Client: How does a binder cover a surface where greasy and aromatic side chains lie among carboxylates, which are costly to strip of water? That is the problem at this site on RsfS, the ribosomal silencing factor from Pseudomonadota. My binder is a nanobody.

Target: MNTEQLLILVEKVLDEKKAKDIKILDVRHLSSITDFMIVASGNTDRQVNALTQHVIQQAKIHGHQPLGEEGSQVGEWALVDLGDIIVHVMQPRIRDFYQLEKLWNDMDKETLFQSAAG

Starting binder: QLQLQESGPGLVKPSETLSLTCTVSGGIRLSSAFVWSWIRQPPGKGLEWIGHIIIFLSTNYNPSLKNRVTISVDTSKNQFSLKLSSVTAADTAVYYCARPGPGGGRIDSRGQGTLVTVSS

Folding the sequences together gives this model.
């Protein structure tokens, strides 16, 4: 599975499981180590854990073993490292604390990845 | 396991620049987390937040230090750094690097700390 296919899979998994505020950040111009960061929210510790585990499960089913995973069992802020894609699932209060929405509003349009219109 | 280790000179002369590096290890890439922070504890005082970097995106600094602080990242070396310019004796402290994000919601996933003394 190439990076573009993996991006589509991860976004689909998050959306199907009712993740909120999915943002895709194209960081290829900022980093040589990873290509995309995906940020999504779950409202509860259980939802954050469930979202994270579904991403891991679907990646494995499609032959893409995660490089690492942290934080899913506590469910405040979890990550899955898929190599070219890093997935963050966090409760909305974490996004609010770091003012991430304000940051994304200030970003260059080339850094923000636009999802295909559904 | 995430491991954070501060390094740099333990003694800095007044008016010079304090420079520290945090090396991130334990199989965790620096790019895999959003937030990396520097904090310090002056002798006999509580912890003071210096600033953080939201990786690839922004830096935020304590307003009281803003004009003297730079935080930067070297993803190829899995390191992030602190520079504090124009130091005085008031900048003597134990300095810690930290990750307040992923890893089970831990508030103080931080290194062991390094004492930096500002002395003429």
């Amino acid at each position: 599975m190439n990076t573009e296919q993996l991006l589509i899979l991860v976004e689909k998994v998050l959306d199907e499981k009712k993740a909120k505020d999915i943002k895709i950040l194209d960081v290829r111009h900022l980093s040589s180590i990873t290509d995309f960061m995906i940020v999504a929210s779950g409202n509860t510790d259980r939802q954050v854990n469930a979202l994270t585990q579904h991403v891991i499960q679907q990646a494995k089913i499609h032959g893409h073993q995660p490089l690492g995973e942290e934080g899913s069992q506590v469910g405040e802020w979890a990550l899955v490292d898929l190599g070219d894609i890093i997935v963050h699932v966090m409760q909305p209060r974490i996004r609010d604390f770091y003012q991430l929405e304000k940051l994304w509003n200030d970003m260059d349009k080339e850094t923000l990845f636009q999802s295909a219109a559904g | 396991q995430l491991q954070l280790q501060e390094s740099g000179p333990g003694l800095v002369k007044p008016s010079e620049t304090l420079s520290l590096t945090c090396t991130v290890s334990g199989g965790i890439r620096l790019s895999s987390a959003f937030v990396w922070s520097w904090i310090r504890q002056p002798p006999g005082k509580g912890l003071e937040w210096i600033g953080h970097i939201i990786i690839f995106l922004s830096t935020n600094y304590n307003p009281s230090l803003k004009n003297r602080v730079t935080i930067s990242v070297d993803t190829s070396k899995n390191q992030f750094s602190l520079k504090l310019s124009s130091v005085t004796a008031a900048d003597t402290a134990v300095y810690y690097c930290a990750r307040p994000g992923p890893g089970g919601g831990r508030i103080d996933s931080r290194g062991q700390g390094t004492l930096v003394t500002v002395s003429s």

Consultant: Every structure and binding effect we discuss is computed, with none measured at the bench. Numbering runs sequentially along each chain, without an antibody scheme. Each round makes replacements in the baseline, meaning the best binder so far.

Client: The binder's Ile54, in CDR2, rests against target Leu103. Should p.Ile54Phe be avoided?

Consultant: Yes, predicted binding drops. The variant has no reliable placement, so its contacts can't tell us why, though a rigid ring may be too bulky here. Ile54 stays.

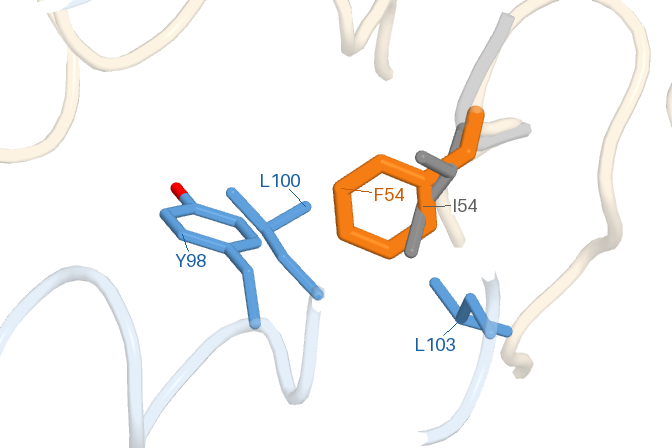
p.Ile54Phe near target Tyr98, Leu100 and Leu103, with the old side chain gray, the new one orange and target residues blue. Here and below, any dashes link polar atoms that lie close in one sampled model; the discussion ignores those that don't recur across predictions.

Client: Ile55 in CDR2 grazes target Met37, and Gly101 in CDR3 grazes target Trp77. Assume p.Ile55His and p.Gly101Thr are introduced together. Is binding predicted to drop?

Consultant: Yes, it is, and no convincing complex emerges. Added polarity at 55 or lost flexibility at 101 could be responsible, but the pair doesn't separate them. Neither is kept.

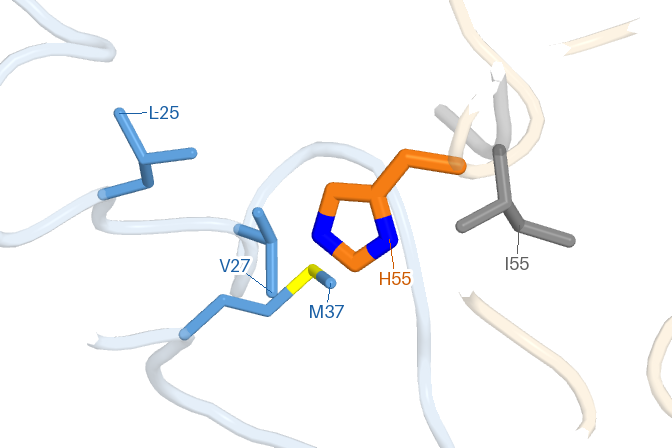
p.Ile55His overlaid on the earlier pose, with target Leu25, Val27 and Met37.

Client: Take Gly101 alone, still just brushing target Trp77. Does the p.Gly101Pro variant bind less well than the baseline?

Consultant: Yes, less well in the predictions, and its position on the target is uncertain. Proline restricts the backbone, so perhaps it forbids a loop shape that glycine allows. The baseline stands.

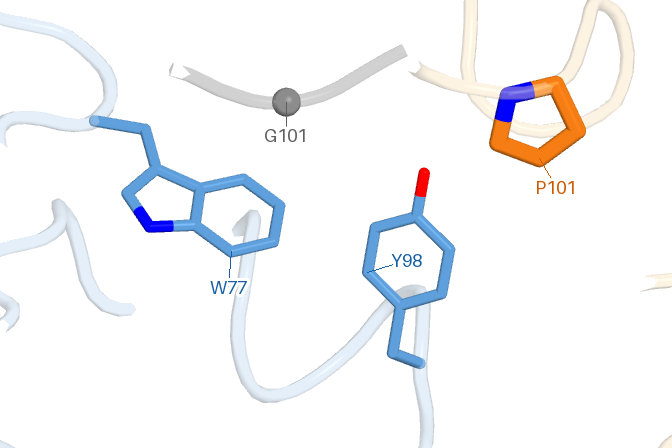
p.Gly101Pro overlaid on the earlier pose, with target Trp77 and Tyr98.

Client: Ser31 in CDR1 lightly touches target Ile33, Met37 and Ile86. Is binding gained or reduced with p.Ser31Ala?

Consultant: Gained, by a large predicted margin, making this the baseline. Alanine only skims target Ile33 and Ile86, but the binder resettles. Its Ile28 reaches target Leu79, its Leu57 reaches target Met37, and its Ile54 trades target Leu103 for Tyr98. Removing a hydroxyl from greasy surroundings plausibly permits a better seating.

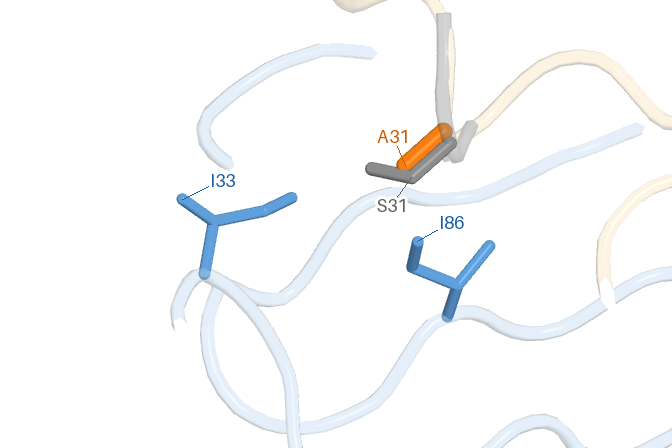
p.Ser31Ala beside target Ile33 and Ile86.

Client: Arg29 in CDR1 forms a salt bridge with target Asp81 and hydrogen bonds to the target backbone at Ile33 and Gly83. What happens when the binder carries p.Arg29Met?

Consultant: Predicted binding deteriorates sharply, leaving no dependable pose. Methionine is long but offers neither the charge nor the hydrogen bond donors, which suggests that arginine is an anchor. Arg29 remains.

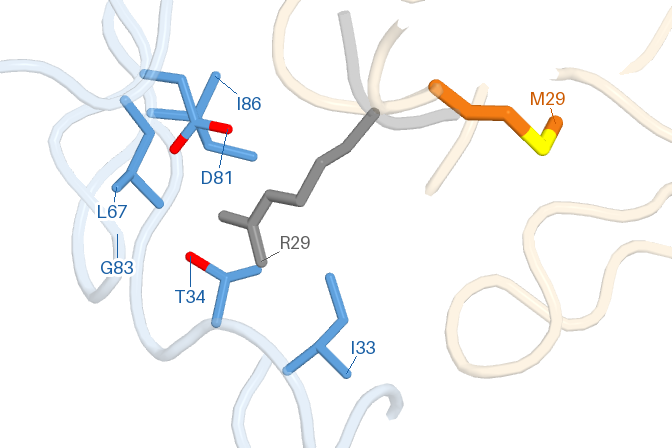
p.Arg29Met overlaid on the earlier pose, with target Ile33, Asp81 and Gly83.

Client: Pro102 in CDR3 lies against target Glu76 and Trp77. Does p.Pro102Lys give better affinity than the baseline has?

Consultant: No, computed affinity is about equal. Lysine forms a salt bridge with target Glu70, but proline's packing goes, and binder Ile28 leaves target Leu79. The gain and losses may cancel. We keep proline.

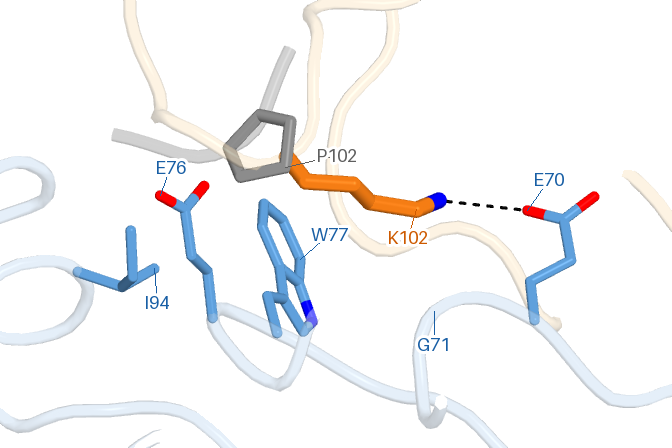
p.Pro102Lys among target Glu70, Glu76 and Trp77.

Client: Ser32 in CDR1 sits against target Asp81 and Ile86, with a backbone hydrogen bond to target His88. Should p.Ser32Ala be avoided?

Consultant: No, it boosts predicted binding and joins the baseline. Alanine keeps the same contacts, so they don't explain the gain. Possibly a methyl group is cheaper to bury here than a side chain bearing a hydroxyl.

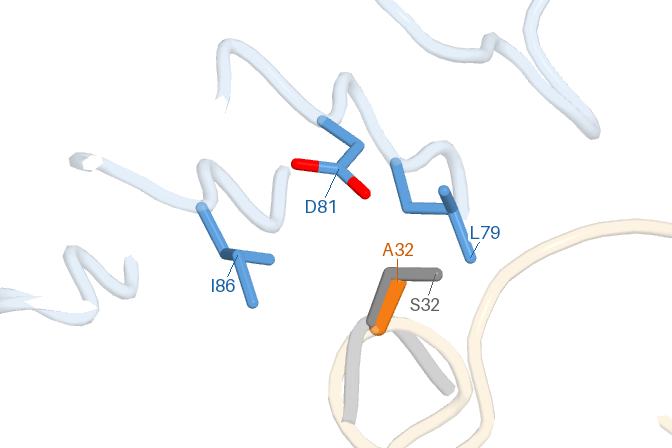
p.Ser32Ala beside target Leu79, Asp81 and Ile86.

Client: In CDR1, Ala33 skims target Leu79 and His88, while Phe34 nestles among target Met37, Trp77, His88, Met90 and Leu100. Suppose we introduce p.Ala33Gly and p.Phe34Gly. Is binding predicted to drop?

Consultant: No, it's predicted to rise, and both are carried forward. Gly33 merely brushes target Leu79, and Gly34 target Trp77 and His88, while binder Ala32 loses its backbone hydrogen bond. Lost contacts hardly explain a gain. A smaller, more flexible loop may relieve strain, but neither replacement can take the credit alone.

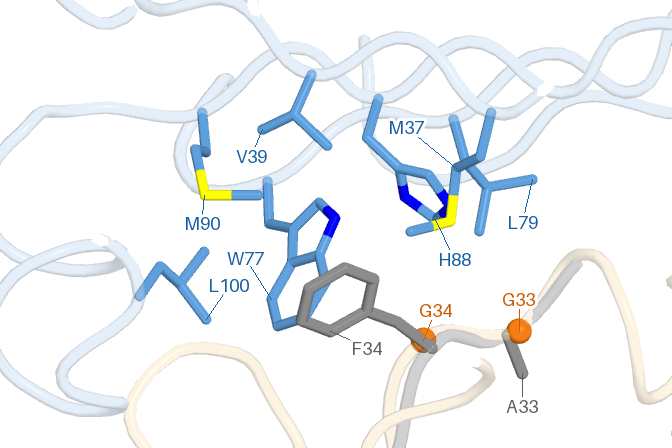
p.Ala33Gly and p.Phe34Gly with target Met37, Trp77, Leu79, His88 and Met90.

Client: Gly34 now grazes target Trp77 and His88, and Phe56 in CDR2 presses against target Val27, Leu30, Ser31, Thr34 and Met37. Does a variant with p.Gly34Glu and p.Phe56Asp bind less well?

Consultant: Yes, far less well as modelled, so both are discarded. Glu34 meets target Leu79 but approaches the like charge of target Glu70. Asp56 retains only target Ser31, adding a hydrogen bond to it. The binder shifts, and its Ile28 loses its packing. Repulsion and the missing ring could both contribute.

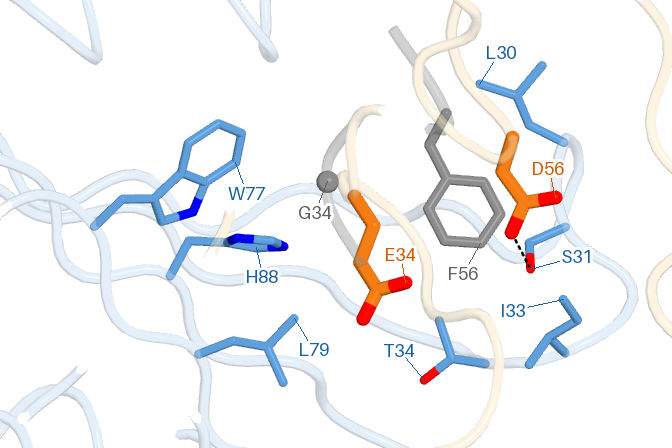
p.Gly34Glu and p.Phe56Asp with target Leu30, Ser31, Trp77 and Leu79.

Client: Val35 in CDR1 fits against target Trp77 and Tyr98. What happens to binding with p.Val35Met?

Consultant: It is expected to deteriorate greatly. Methionine holds only Tyr98 of that pair, and as the pose moves, binder His52 leaves target Tyr98 and binder Pro102 leaves target Glu76. The longer chain probably doesn't fit the space beside these rings. Valine stays.

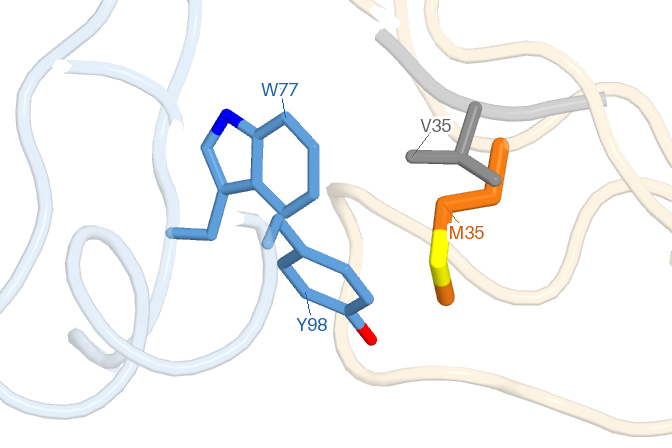
p.Val35Met beside target Trp77 and Tyr98.

Client: Binder Arg29 still engages target Asp81, Ile33 and Gly83, and Leu57 in CDR2 leans on target Met37 and Trp104. Do p.Arg29Asn and p.Leu57Glu together give better affinity?

Consultant: No, predicted affinity is much poorer, and neither is kept. In a shifted pose, Asn29 touches target Ile33 without arginine's polar bonds, and Glu57 scarcely reaches target Leu25. Losing arginine may suffice, given the methionine result, so the cost of glutamate on this greasy patch is unresolved.

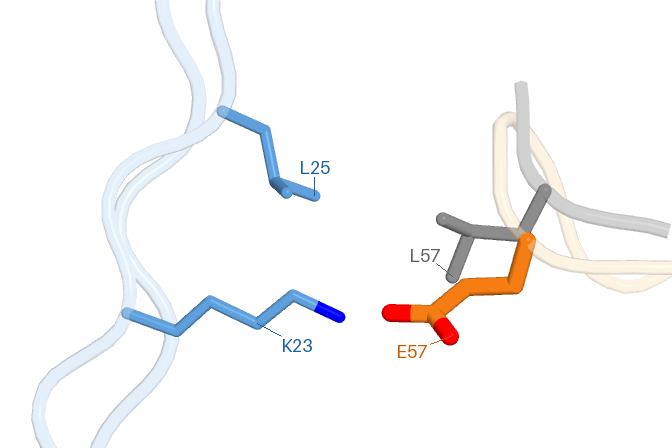
p.Leu57Glu near target Lys23 and Leu25, with the old binder overlaid on the new pose.

Client: Ser58 in CDR2 contacts target Leu103. Should p.Ser58Gly be avoided?

Consultant: Not necessarily; it's predicted to be neutral. Glycine only brushes target Leu103 and Leu112, but binder Ile53 picks up target Phe113, and binder Ile54 picks up target Leu100 and Leu103. These neighbours may compensate. The baseline retains serine.

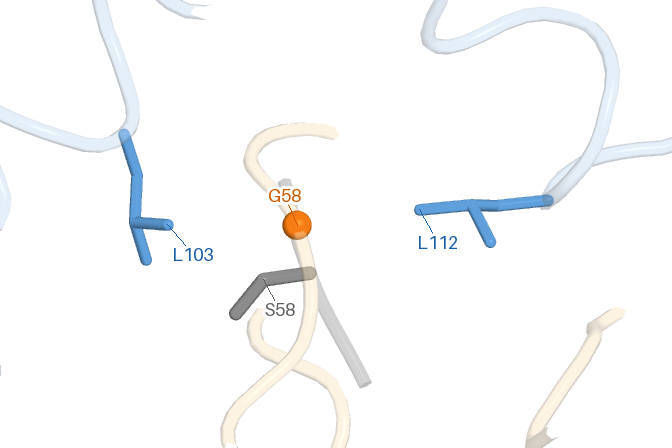
p.Ser58Gly beside target Leu103 and Leu112.

Client: Return to binder Val35, against target Trp77 and Tyr98. Is p.Val35Ile one to avoid?

Consultant: Yes, computed binding drops steeply. Isoleucine touches both rings, yet the binder moves, and its His52 and Pro102 again lose target Tyr98 and Glu76 respectively. Taken with methionine, this suggests that even one extra carbon disturbs the fit. Val35 is retained.

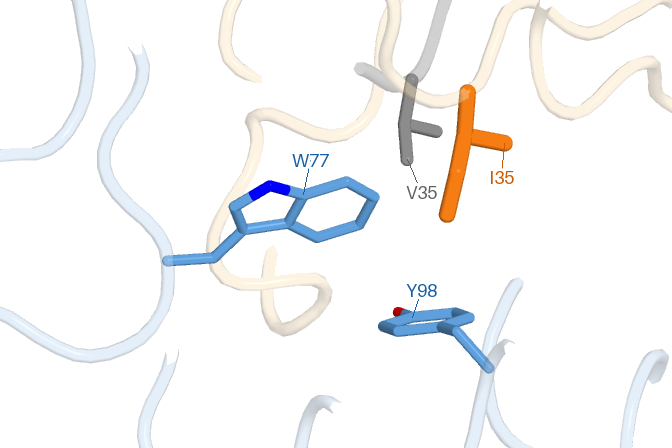
p.Val35Ile beside target Trp77 and Tyr98.

Client: Binder Ala32 rests on target Asp81 and Ile86. Assume p.Ala32Ser restores the original residue. Is binding predicted to drop?

Consultant: Yes, it's predicted to drop heavily, so alanine stays. Serine hydrogen bonds to target Asp81 and recovers the backbone bond to target His88, while binder Pro102 loses target Glu76. New hydrogen bonds may not repay the cost of taking polar groups out of water. Both directions of this exchange favor alanine.

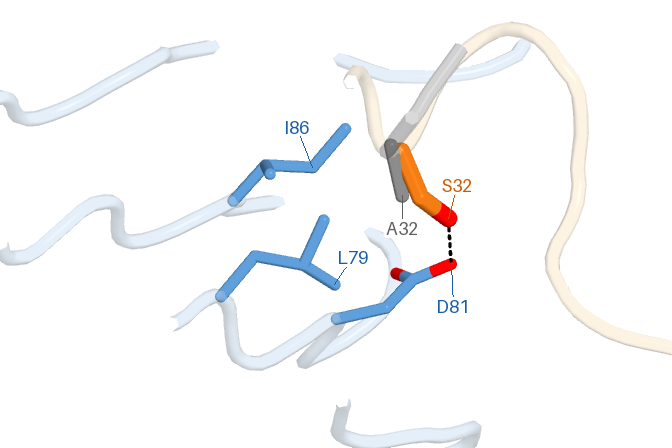
p.Ala32Ser beside target Leu79, Asp81 and Ile86.

Client: With Ala32 on those same partners, binder Phe56 covers target Val27, Leu30, Ser31, Thr34 and Met37. Is binding gained or reduced with p.Ala32Ser plus p.Phe56Gly?

Consultant: Greatly reduced, by prediction, with no trustworthy arrangement of the complex. Deleting the ring probably costs packing, but serine alone already does comparable harm, so this round can't isolate position 56. Both are dropped.

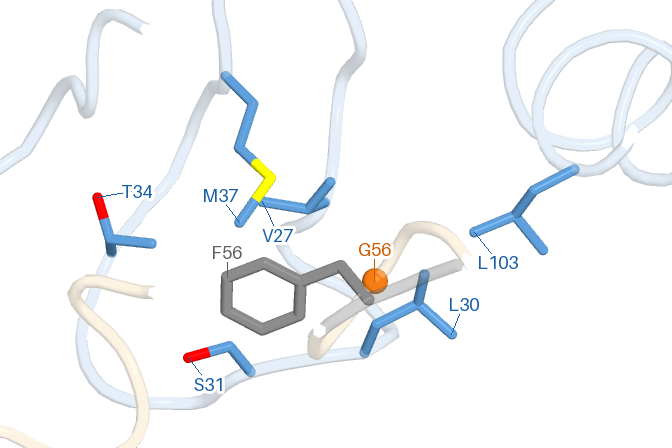
p.Phe56Gly with target Val27, Leu30, Ser31, Thr34 and Met37.

Client: Phe56 still covers that patch, and Gly103 in CDR3 skims target Ile94, Phe97 and Tyr98. What happens when the binder carries p.Phe56His and p.Gly103Asn?

Consultant: Modelled binding deteriorates severely, and the baseline holds. His56 hydrogen bonds to target Ser31 but gives up Leu30 and Thr34, while Asn103 just grazes target Val74 and Trp77. The binder shifts, breaking hydrogen bonds from its Arg29 to target Ile33 and from its framework Thr75 to target Ser31. A smaller, polar ring may cover the patch poorly, though asparagine could share the blame.

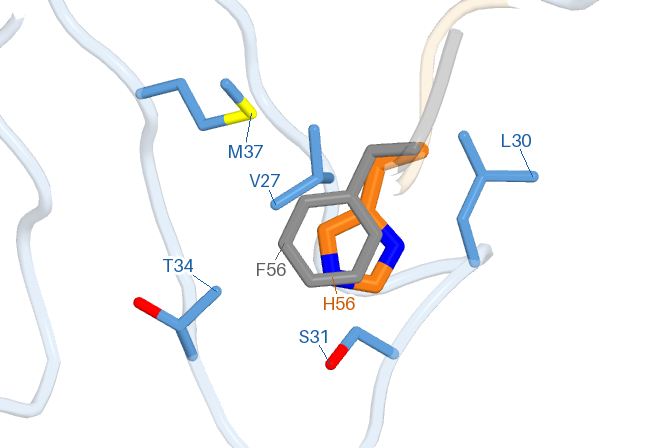
p.Phe56His with target Val27, Leu30, Ser31, Thr34 and Met37.

Client: Binder Gly34 has only faint contact with target Trp77 and His88. Does p.Gly34Glu by itself bind less well than the baseline?

Consultant: Yes, predicted binding is far weaker, and no clear pose forms. The earlier paired round put this glutamate near target Glu70, so repulsion is a reasonable inference, as is crowding. Glycine stays.

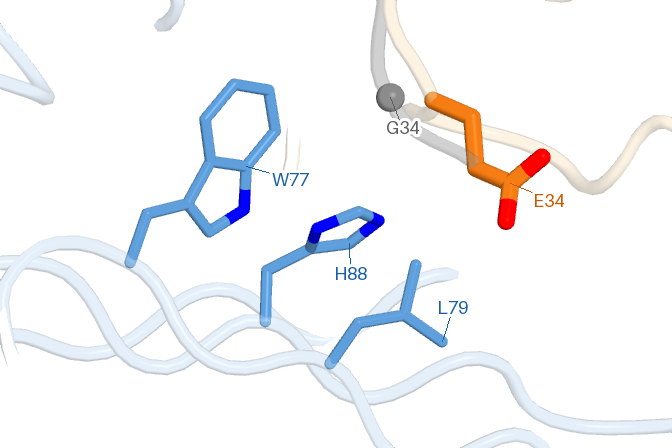
p.Gly34Glu beside target Trp77, Leu79 and His88.

Client: Binder Gly103 is just within reach of target Ile94, Phe97 and Tyr98. Is binding gained or reduced with p.Gly103Phe?

Consultant: Neither; the prediction is essentially unchanged. The ring lies against target Arg93, Ile94 and Phe97, and binder Pro102 gains a backbone hydrogen bond to target Tyr98. Constraining the loop may offset those additions. It isn't adopted.

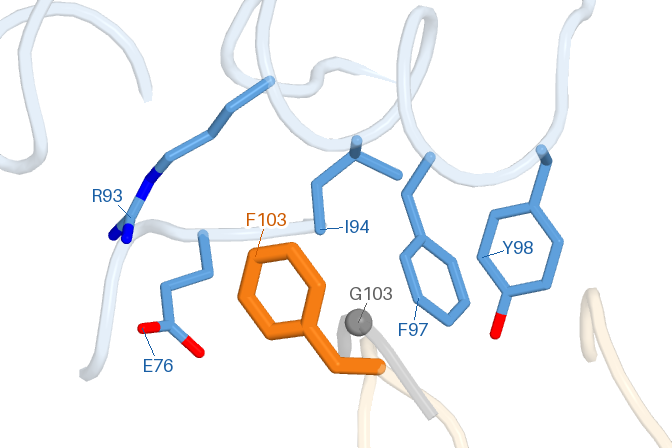
p.Gly103Phe among target Arg93, Ile94, Phe97 and Tyr98.

Client: Arg99 in CDR3 makes a salt bridge with target Glu70. Does p.Arg99Tyr give this binder better affinity?

Consultant: No, expected affinity is much poorer. Tyrosine touches and hydrogen bonds to that glutamate, and binder Pro102 swaps target Glu76 for Glu70 and Leu79. A neutral hydroxyl apparently can't substitute for the positive charge, so arginine stays.

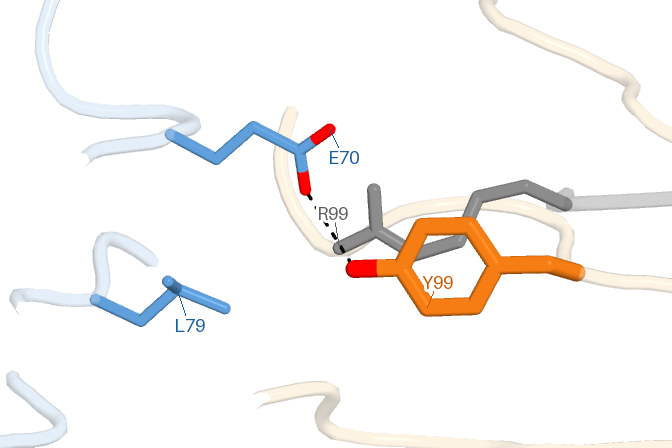
p.Arg99Tyr beside target Glu70 and Leu79.

Client: Which design comes out best overall?

Consultant: The one carrying p.Ser31Ala, p.Ser32Ala, p.Ala33Gly and p.Phe34Gly, all in CDR1. It is predicted to bind far better than the start, with a confidently modelled interface.

Its sequence: QLQLQESGPGLVKPSETLSLTCTVSGGIRLAAGGVWSWIRQPPGKGLEWIGHIIIFLSTNYNPSLKNRVTISVDTSKNQFSLKLSSVTAADTAVYYCARPGPGGGRIDSRGQGTLVTVSS

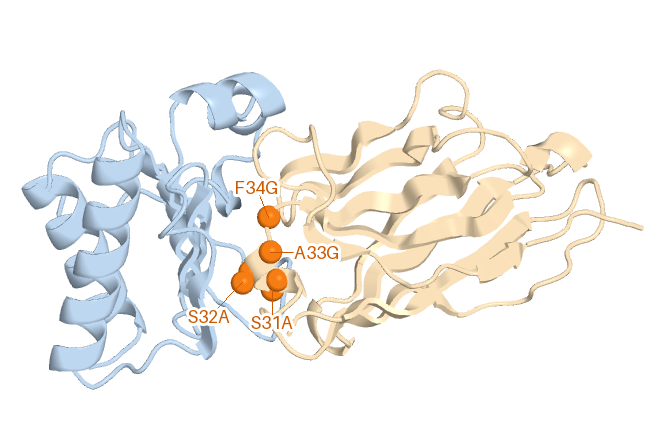
The whole final complex, with the target pale blue, the binder pale orange and side chains that differ from the start as orange spheres.

Client: So what does this target want from a binder?

Consultant: The predictions favor arginines at binder positions 29 and 99, paired with target Asp81 and Glu70 respectively. They also favor nonpolar cover: Phe56 on the target patch around Val27 and Met37, and Leu57 by target Trp104, although both positions change only in paired rounds. Binder Val35 seems closely sized to target Trp77 and Tyr98, with binder His52 and Ile54 alongside. Binder Ile28, Ser58, Thr75 and Pro102 complete the interface. Across binder positions 31 to 34, the preference is for small residues without hydroxyls: two alanines, then two glycines.

They argue against removing either arginine, enlarging binder residue 35, or placing glutamate at 34, phenylalanine at 54 or proline at 101. Positions 58, 102 and 103 tolerate the single replacements tried, without benefit. Extra contacts alone don't reliably raise predicted binding here, and what seems to matter is a compact CDR1 that lets the charged and hydrophobic partners settle together.